# Shaping a minibinder against a bacterial Aha1-like domain

A binder facing a mixture of strands and loops must cover exposed nonpolar side chains without stranding the polar groups between them. The bacterial Activator of Hsp90 ATPase homologue 1/2-like C-terminal domain-containing protein posed this problem, with aromatic rings lying among charged residues and loop backbone.

Target sequence: MTKDTYDLVLIRLLDAPADKLFRCWTEADLLKQWFAPKPWTTPEARLDVRPGGASSITMRSPEGQDMPNTGQYLEVVANRKLSFTDAFTGNWQPRDGQPFMVAVITFEPEGDKTRYVATVRHWSEADKKKHEEMGFHKGWGQCTDQLEALARTL

Starting minibinder, 65 residues: QLPPEERESPSAESMMLYIEIIRKARAGELTPEERERAIRIAREEIKNYPGQREFFEFLLALLSQ

In silico complex, binder last:
């Protein structure tokens, strides 16, 4: 099916190896260090990184408001690809209500660097526009800078 | 590490379609034609994605109601 796509895409060449970037996404103790754009924090993360495995990540605002986010992994290709969605709560159990997105992250080595592509797909133009107006490019860009910095220390 | 052709999950695009089918089925909005087509697709996808058997079995069970 070709199609109507409602994608937001971030493309970067990151100065870190693909396997380190993948670890930062898939190990809870690492993810908590970069996932939330400062000054937000990530006090809790539980990651069952497998197709059908649940993800649970809580972000905390500077004012102390917790924003829990639950979802599920779809595709896991070690050191190369990770996709996930808020459409399931784990073990393929559908969420109540309308899901917001499916994210696809790819990590392609280019020498000592990684071609990092984050594609966030929405079911409607309205949801894509809402995500963009909430600051997708700035927010994901800032988080990606934090990810790169952490991966370089590993 | 799995090569791309041995992926354990359908593409994100395919998954978005299956999620919409699930929503329609739960809401009673799935036509008989859509139901029959979805059943045929799910049975074929079990062959293509054996690591996702639980998902497609869930989908088939939902579509059989």
């Amino acid at each position: 099916m070709t199609k109507d796509t409602y994608d937001l895409v971030l493309i970067r060449l990151l100065d870190a190896p693909a396997d380190k970037l993948f670890r930062c996404w898939t190990e809870a103790d690492l993810l908590k260090q970069w996932f939330a754009p400062k000054p937000w924090t990530t006090p809790e993360a539980r990651l069952d990184v497998r197709p059908g495995g649940a993800s649970s990540i809580t972000m905390r605002s500077p004012e102390g408001q917790d924003m829990p986010n639950t979802g599920q992994y779809l595709e896991v290709v070690a050191n190369r690809k990770l996709s996930f969605t808020d459409a399931f709560t784990g073990n393929w159990q559908p969420r109540d209500g309308q899901p917001f997105m499916v994210a696809v992250i790819t990590f392609e080595p280019e020498g000592d660097k990684t071609r990092y592509v984050a594609t966030v797909r929405h079911w409607s133009e309205a949801d894509k526009k809402k995500h963009e107006e909430m600051g997708f490019h700035k927010g994901w860009g800032q988080c990606t800078d934090q990810l790169e910095a952490l991966a370089r220390t590993l | 590490q799995l090569p791309p052709e041995e992926r354990e999950s359908p593409s994100a695009e395919s998954m978005m379609l299956y999620i919409e089918i699930i929503r329609k089925a739960r809401a009673g909005e799935l036509t008989p034609e859509e139901r029959e087509r979805a059943i045929r697709i799910a049975r074929e996808e079990i062959k293509n994605y054996p690591g996702q058997r639980e998902f497609f079995e869930f989908l088939l069970a939902l579509l059989s109601q």

All structures and binding outcomes here were predictions drawn from modelled interfaces, not measurements. A script chose the substitutions, and each variant was built from and compared with the incumbent, the best design up to that point.

## L2R/E13K/M16R

With L2R/E13K/M16R, the modelled interface deteriorated sharply. In the binder's first helix, Met16 had rested against target Val102, Arg121 and Trp123, and Glu13 had grazed Arg121, while loop residue Leu2 had no stable contact. The variant could not be placed reliably. New positive charges near Arg121 may have been repelled, but no single substitution could be blamed. The starting design was retained.

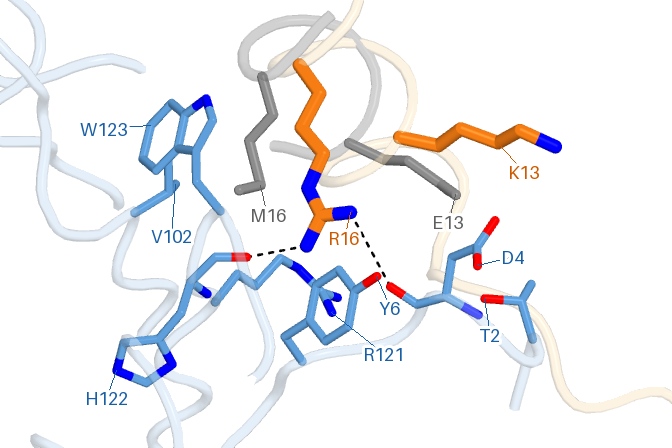
M16R and E13K near target Val102, Arg121 and Trp123, with old side chains gray, new ones orange and target residues blue. Here and below, any dashes link polar atoms that lie close in one sampled model; a bond that most other predictions lack is treated as absent in the text.

## Q52A

Q52A improved the modelled interface. In this binder loop, alanine lay against target Trp92 as glutamine had, suggesting that a small nonpolar group fitted more comfortably beside the ring. The gain came even though binder Ile22 lost contact with target Pro94, and binder Arg26 lost its polar links to target Arg95 and Asp96. This variant became the incumbent.

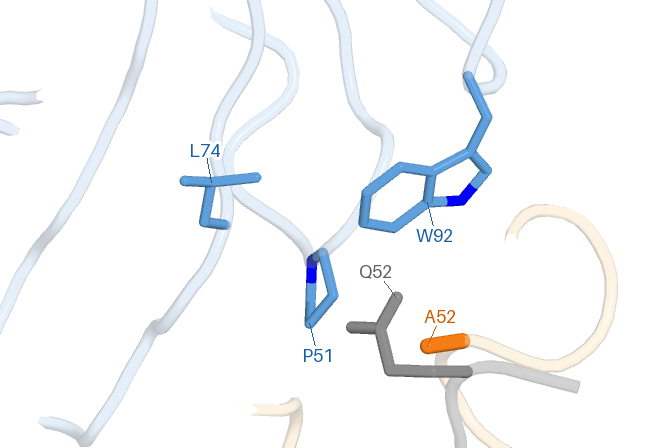
Q52A beside target Pro51, Leu74 and Trp92.

## F55R

F55R caused a large deterioration in the modelled interface and was discarded. Phe55, in the binder's third helix, had touched target Phe88 and Trp92, whereas arginine reached only Trp92. A flexible, charged side chain was probably a poor match for this aromatic patch, and new contacts elsewhere did not compensate.

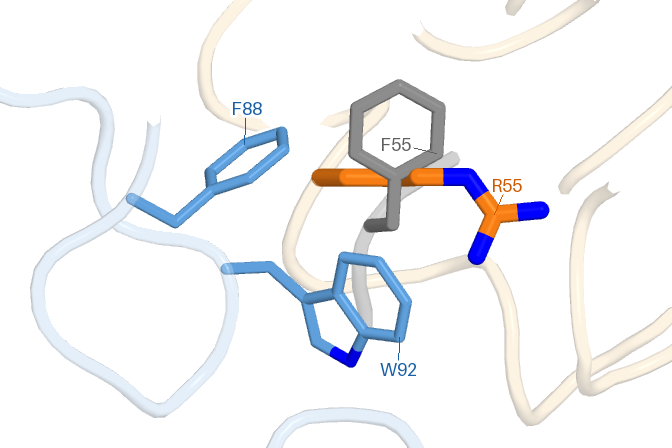
F55R with target Phe88 and Trp92.

## L17D/K47E/N48K

L17D/K47E/N48K left the modelled interface about level, so the incumbent stayed. Aspartate gave up the contact between Leu17, in the binder's first helix, and target Thr2. Positions 47 and 48 in the second helix had no lasting target contact before or after, which may explain their tolerance of altered charge.

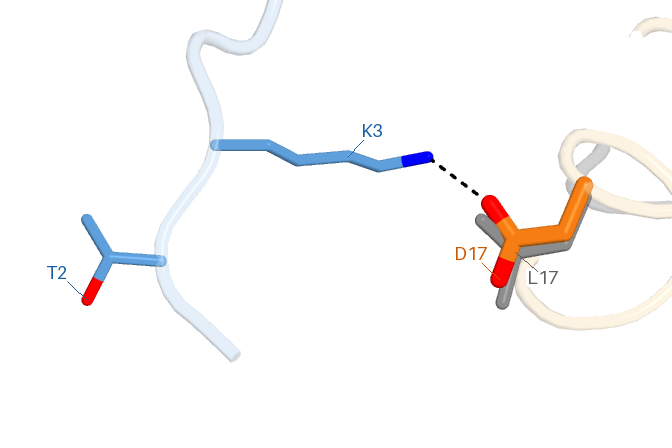
L17D near target Thr2 and Lys3.

## L17F

The modelled interface held steady with L17F, which was not kept. Phenylalanine also lost the contact with target Thr2, again suggesting that this contact contributed little.

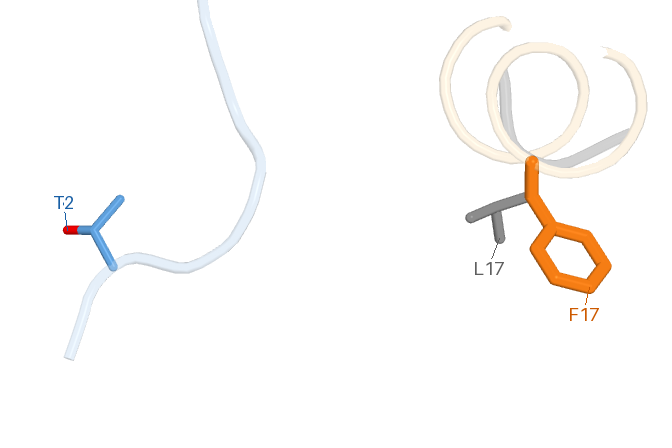
L17F near target Thr2.

## I19L

I19L made no appreciable difference to the modelled interface. From the binder's first helix, either isomer nestled against target Ala87, Phe88 and Trp123, so the patch apparently accepted both branching patterns. The incumbent kept isoleucine.

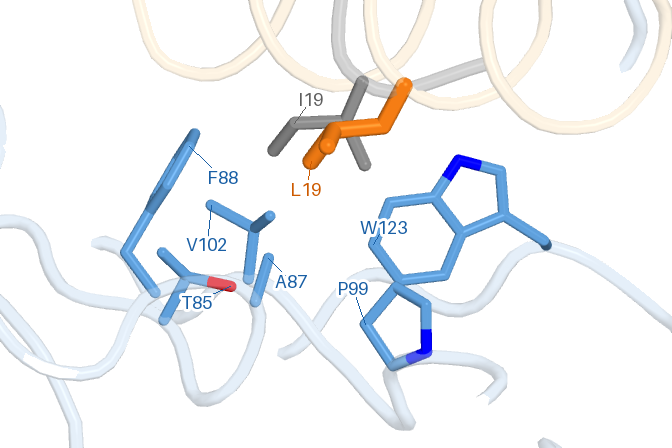
I19L among target Ala87, Phe88 and Trp123.

## M16E/A52F/F58Y

The modelled interface deteriorated under M16E/A52F/F58Y, and the variant was dropped. Binder Glu16 formed salt bridges with target Lys3 and Arg121, and binder Phe52 reached beyond target Trp92 to Pro51 and Leu74. Tyr58, in the third helix, preserved the contact with target Pro94, while binder Met15 lost target Phe88. Added contacts thus brought no net benefit, although the cost could not be assigned to one substitution.

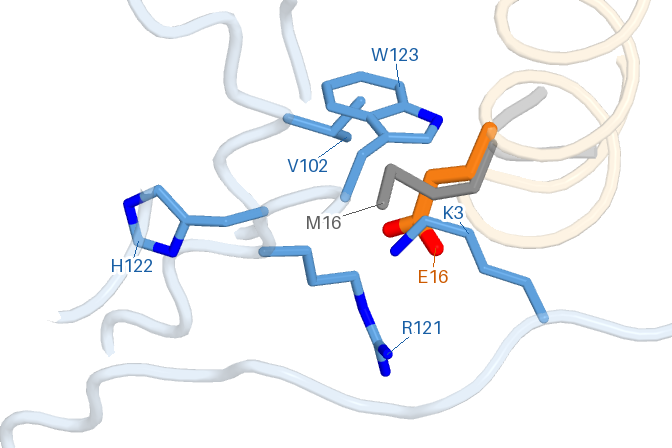
M16E with target Lys3, Val102, Arg121, His122 and Trp123.

## M16E

On its own, M16E also made the modelled interface deteriorate. Glutamate kept the backbone hydrogen bond to target Trp123 and added a salt bridge with Arg121, but lost methionine's contacts with Val102 and His122. The ion pair probably could not repay the lost packing and the cost of drawing a carboxylate out of water. Methionine stayed.

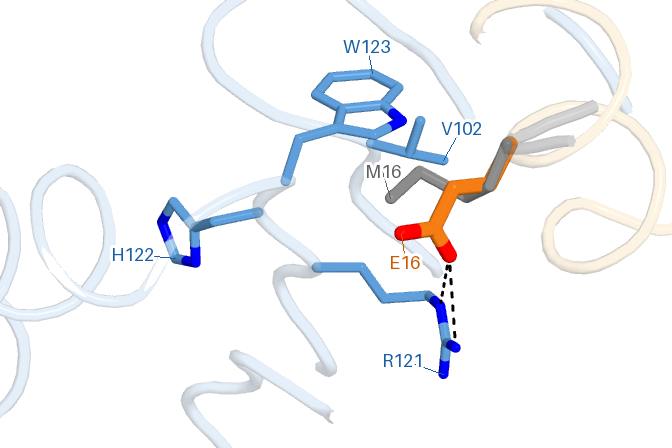
M16E with target Val102, Arg121, His122 and Trp123.

## S9A

After S9A, the modelled interface was essentially as good as before. Ser9, in a binder loop, had touched target Pro51 and Leu74 and hydrogen-bonded to the Leu74 backbone. Alanine kept only the Pro51 contact, so the bond appeared dispensable. The incumbent was unchanged.

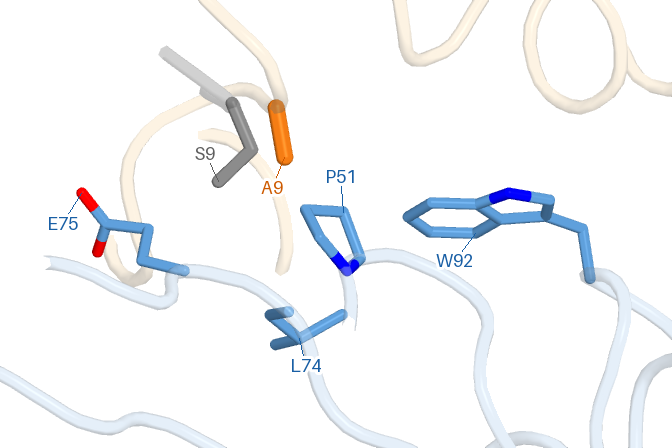
S9A near target Pro51, Leu74, Glu75 and Trp92.

## E13L

A steep deterioration of the modelled interface followed E13L, which was rejected. In the incumbent, Glu13 formed a salt bridge with target Arg121, a pairing that leucine cannot make. No dependable bound arrangement emerged for the variant, suggesting that the charge had helped to position the first helix.

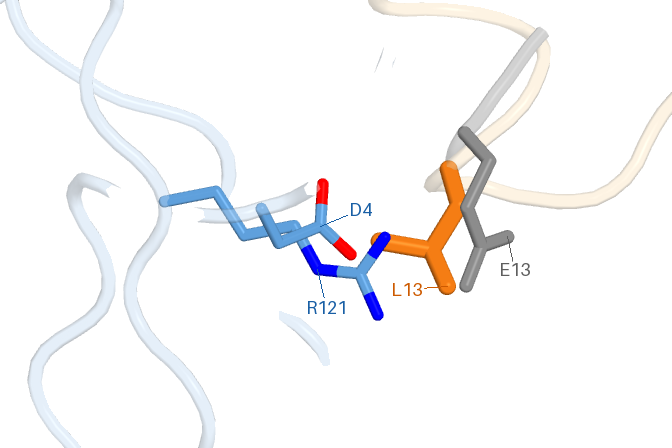
E13L laid onto the earlier design's pose, near target Asp4 and Arg121.

## I22V

With I22V, the modelled interface improved. Neither side chain at this first-helix position made persistent contact with the target, so direct packing did not explain the gain. Elsewhere, a hydrogen bond appeared between binder Glu54 and target Gln93. The new incumbent carried I22V/Q52A.

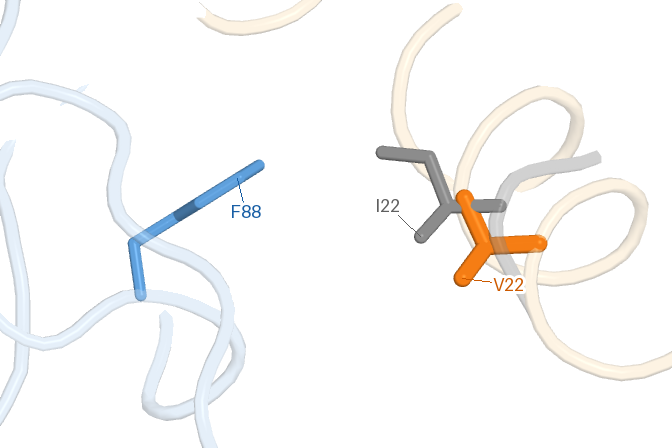
I22V near target Phe88.

## L17E

L17E produced no real change in the modelled interface and was set aside. A glancing contact with target Lys3 gave way to one with Met1. The bond from binder Glu54 to target Gln93 vanished without evident cost, casting doubt on it as the reason for the preceding gain.

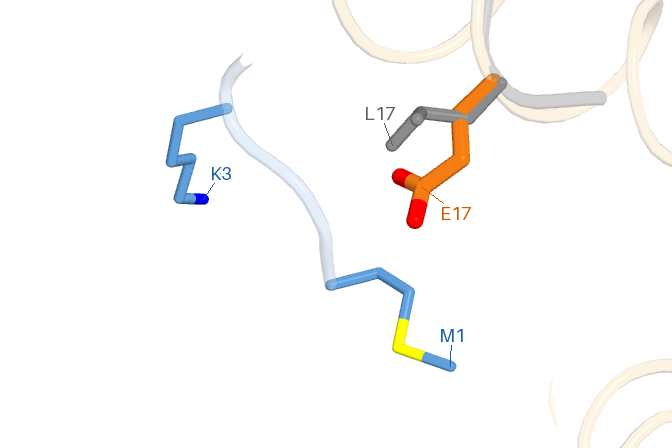
L17E near target Met1 and Lys3.

## E13D

The modelled interface fared about equally well with E13D. Although shorter, aspartate maintained the salt bridge with target Arg121. Set beside the leucine result, this implied that negative charge mattered more than reach. The incumbent retained glutamate.

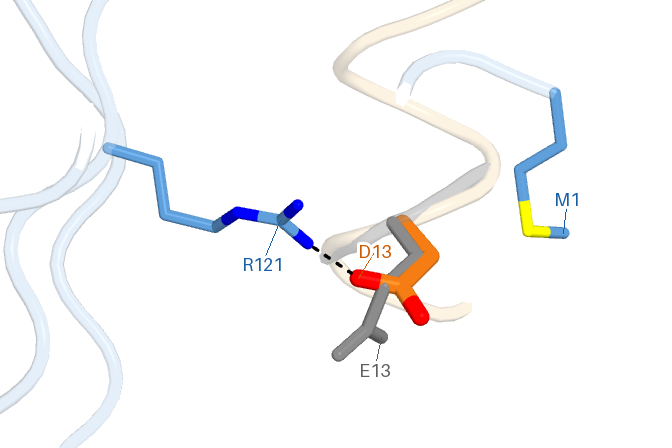
E13D with target Met1 and Arg121.

## F55V

Under F55V, the modelled interface deteriorated greatly. Valine still touched target Phe88 and Trp92, although binder Arg23 lost contact with target Gln98. Since both arginine and valine did poorly here, the patch probably needed a broad nonpolar face, which a small branched group could not supply. Phenylalanine remained.

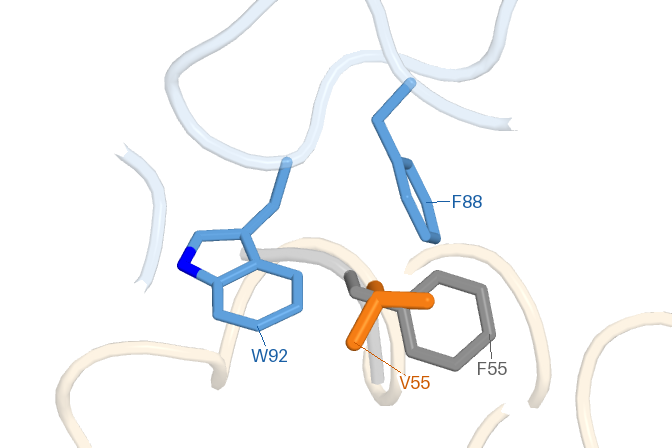
F55V with target Phe88 and Trp92.

## A52M

A52M led the modelled interface to deteriorate and was not adopted. Methionine still met target Trp92, but the binder lost the hydrogen bond from its Gly51 backbone to that residue, along with its links from Glu54 to target Gln93 and from Arg23 to target Gln98. The longer side chain may have kept the loop from settling closely.

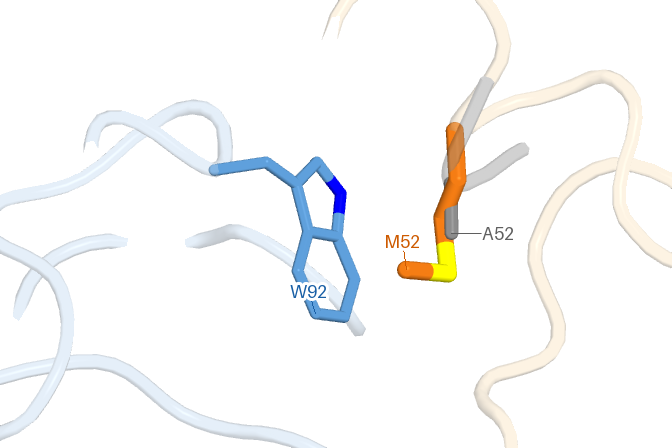
A52M beside target Trp92.

## R7Y/L17V/E54R

R7Y/L17V/E54R improved the modelled interface greatly. In the binder's third helix, Glu54 had hydrogen-bonded to target Gln93. Arginine instead bonded to the backbone of target Asn91 and lay along Trp92 and Gln93, while binder Pro10 also gained contact with Trp92. Binder loop position 7 only brushed target Pro51 before and after, and position 17 exchanged a faint contact with target Lys3 for one with Met1.

Arginine combines a long stem that can lie against a ring with a tip that donates hydrogen bonds, making E54R a plausible contributor. No variant isolated it, however, so the gain belonged to the set. All three substitutions entered the incumbent.

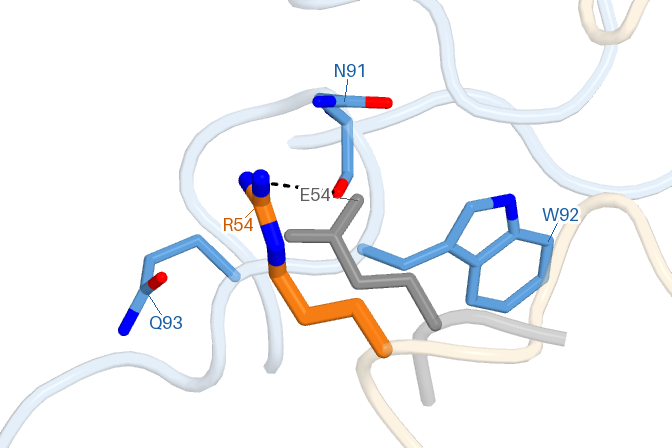
E54R with target Asn91, Trp92 and Gln93.

## A52F

The modelled interface deteriorated with A52F, and alanine stayed. The ring added contacts with target Pro51, Gly52 and Leu74, but the binder shifted. Despite some gains elsewhere, its Ser9 and Pro10 lost target Trp92, and its Met15 lost target Phe88. Glutamine, methionine and phenylalanine had each done worse than alanine, consistent with limited room at this position.

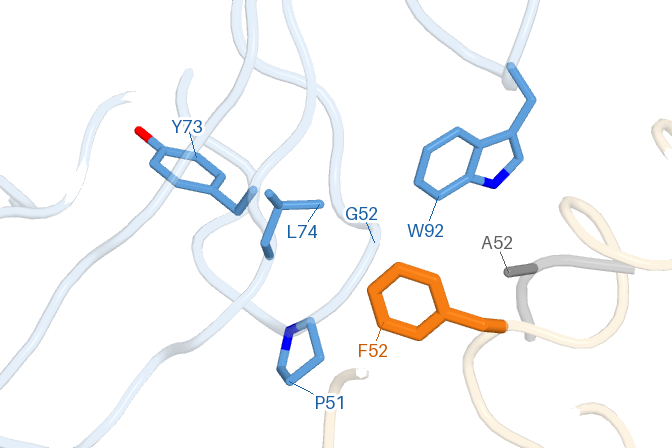
A52F among target Pro51, Gly52, Tyr73, Leu74 and Trp92.

## The resulting design: R7Y/L17V/I22V/Q52A/E54R

The best design overall carried R7Y/L17V/I22V/Q52A/E54R. Its interface was predicted with confidence and was greatly improved over that of the starting design.

Final sequence: QLPPEEYESPSAESMMVYIEIVRKARAGELTPEERERAIRIAREEIKNYPGARRFFEFLLALLSQ

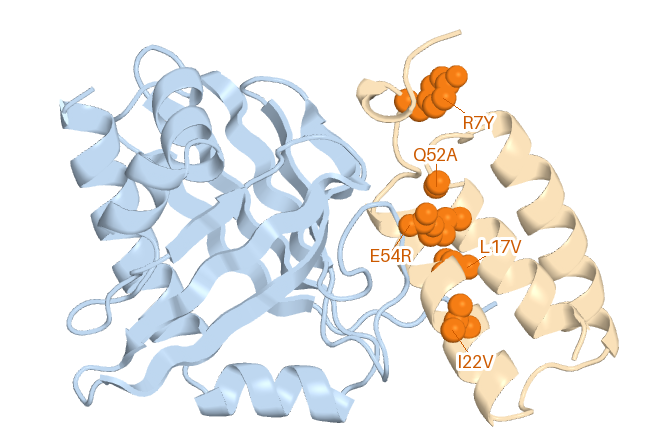
The final complex, with the target pale blue, the binder pale orange and side chains that differ from the start as orange spheres.

## What the predictions favored

The modelled interface rested on the target's nonpolar residues. From the binder's first helix, Met15 covered target Leu74, Phe88 and Trp92, while Met16 and Ile19 met target Trp123. From the third helix, Phe55 lay against target Phe88 and Trp92, and Phe58 against target Pro94.

The predictions favored a large aromatic side chain at binder position 55, methionine over glutamate at 16, and either acidic residue at 13 to pair with target Arg121. Isoleucine and leucine served equally at 19, and valine was preferred at 22 for no evident structural reason. Beside target Trp92, they favored a small alanine at 52, with arginine at 54 supported only in company with Tyr7 and Val17. Position 17 tolerated varied chemistry.

The changes to avoid were removing the negative charge at 13, introducing charge at 16, adding bulk at 52, and replacing the ring at 55 with a small or charged side chain.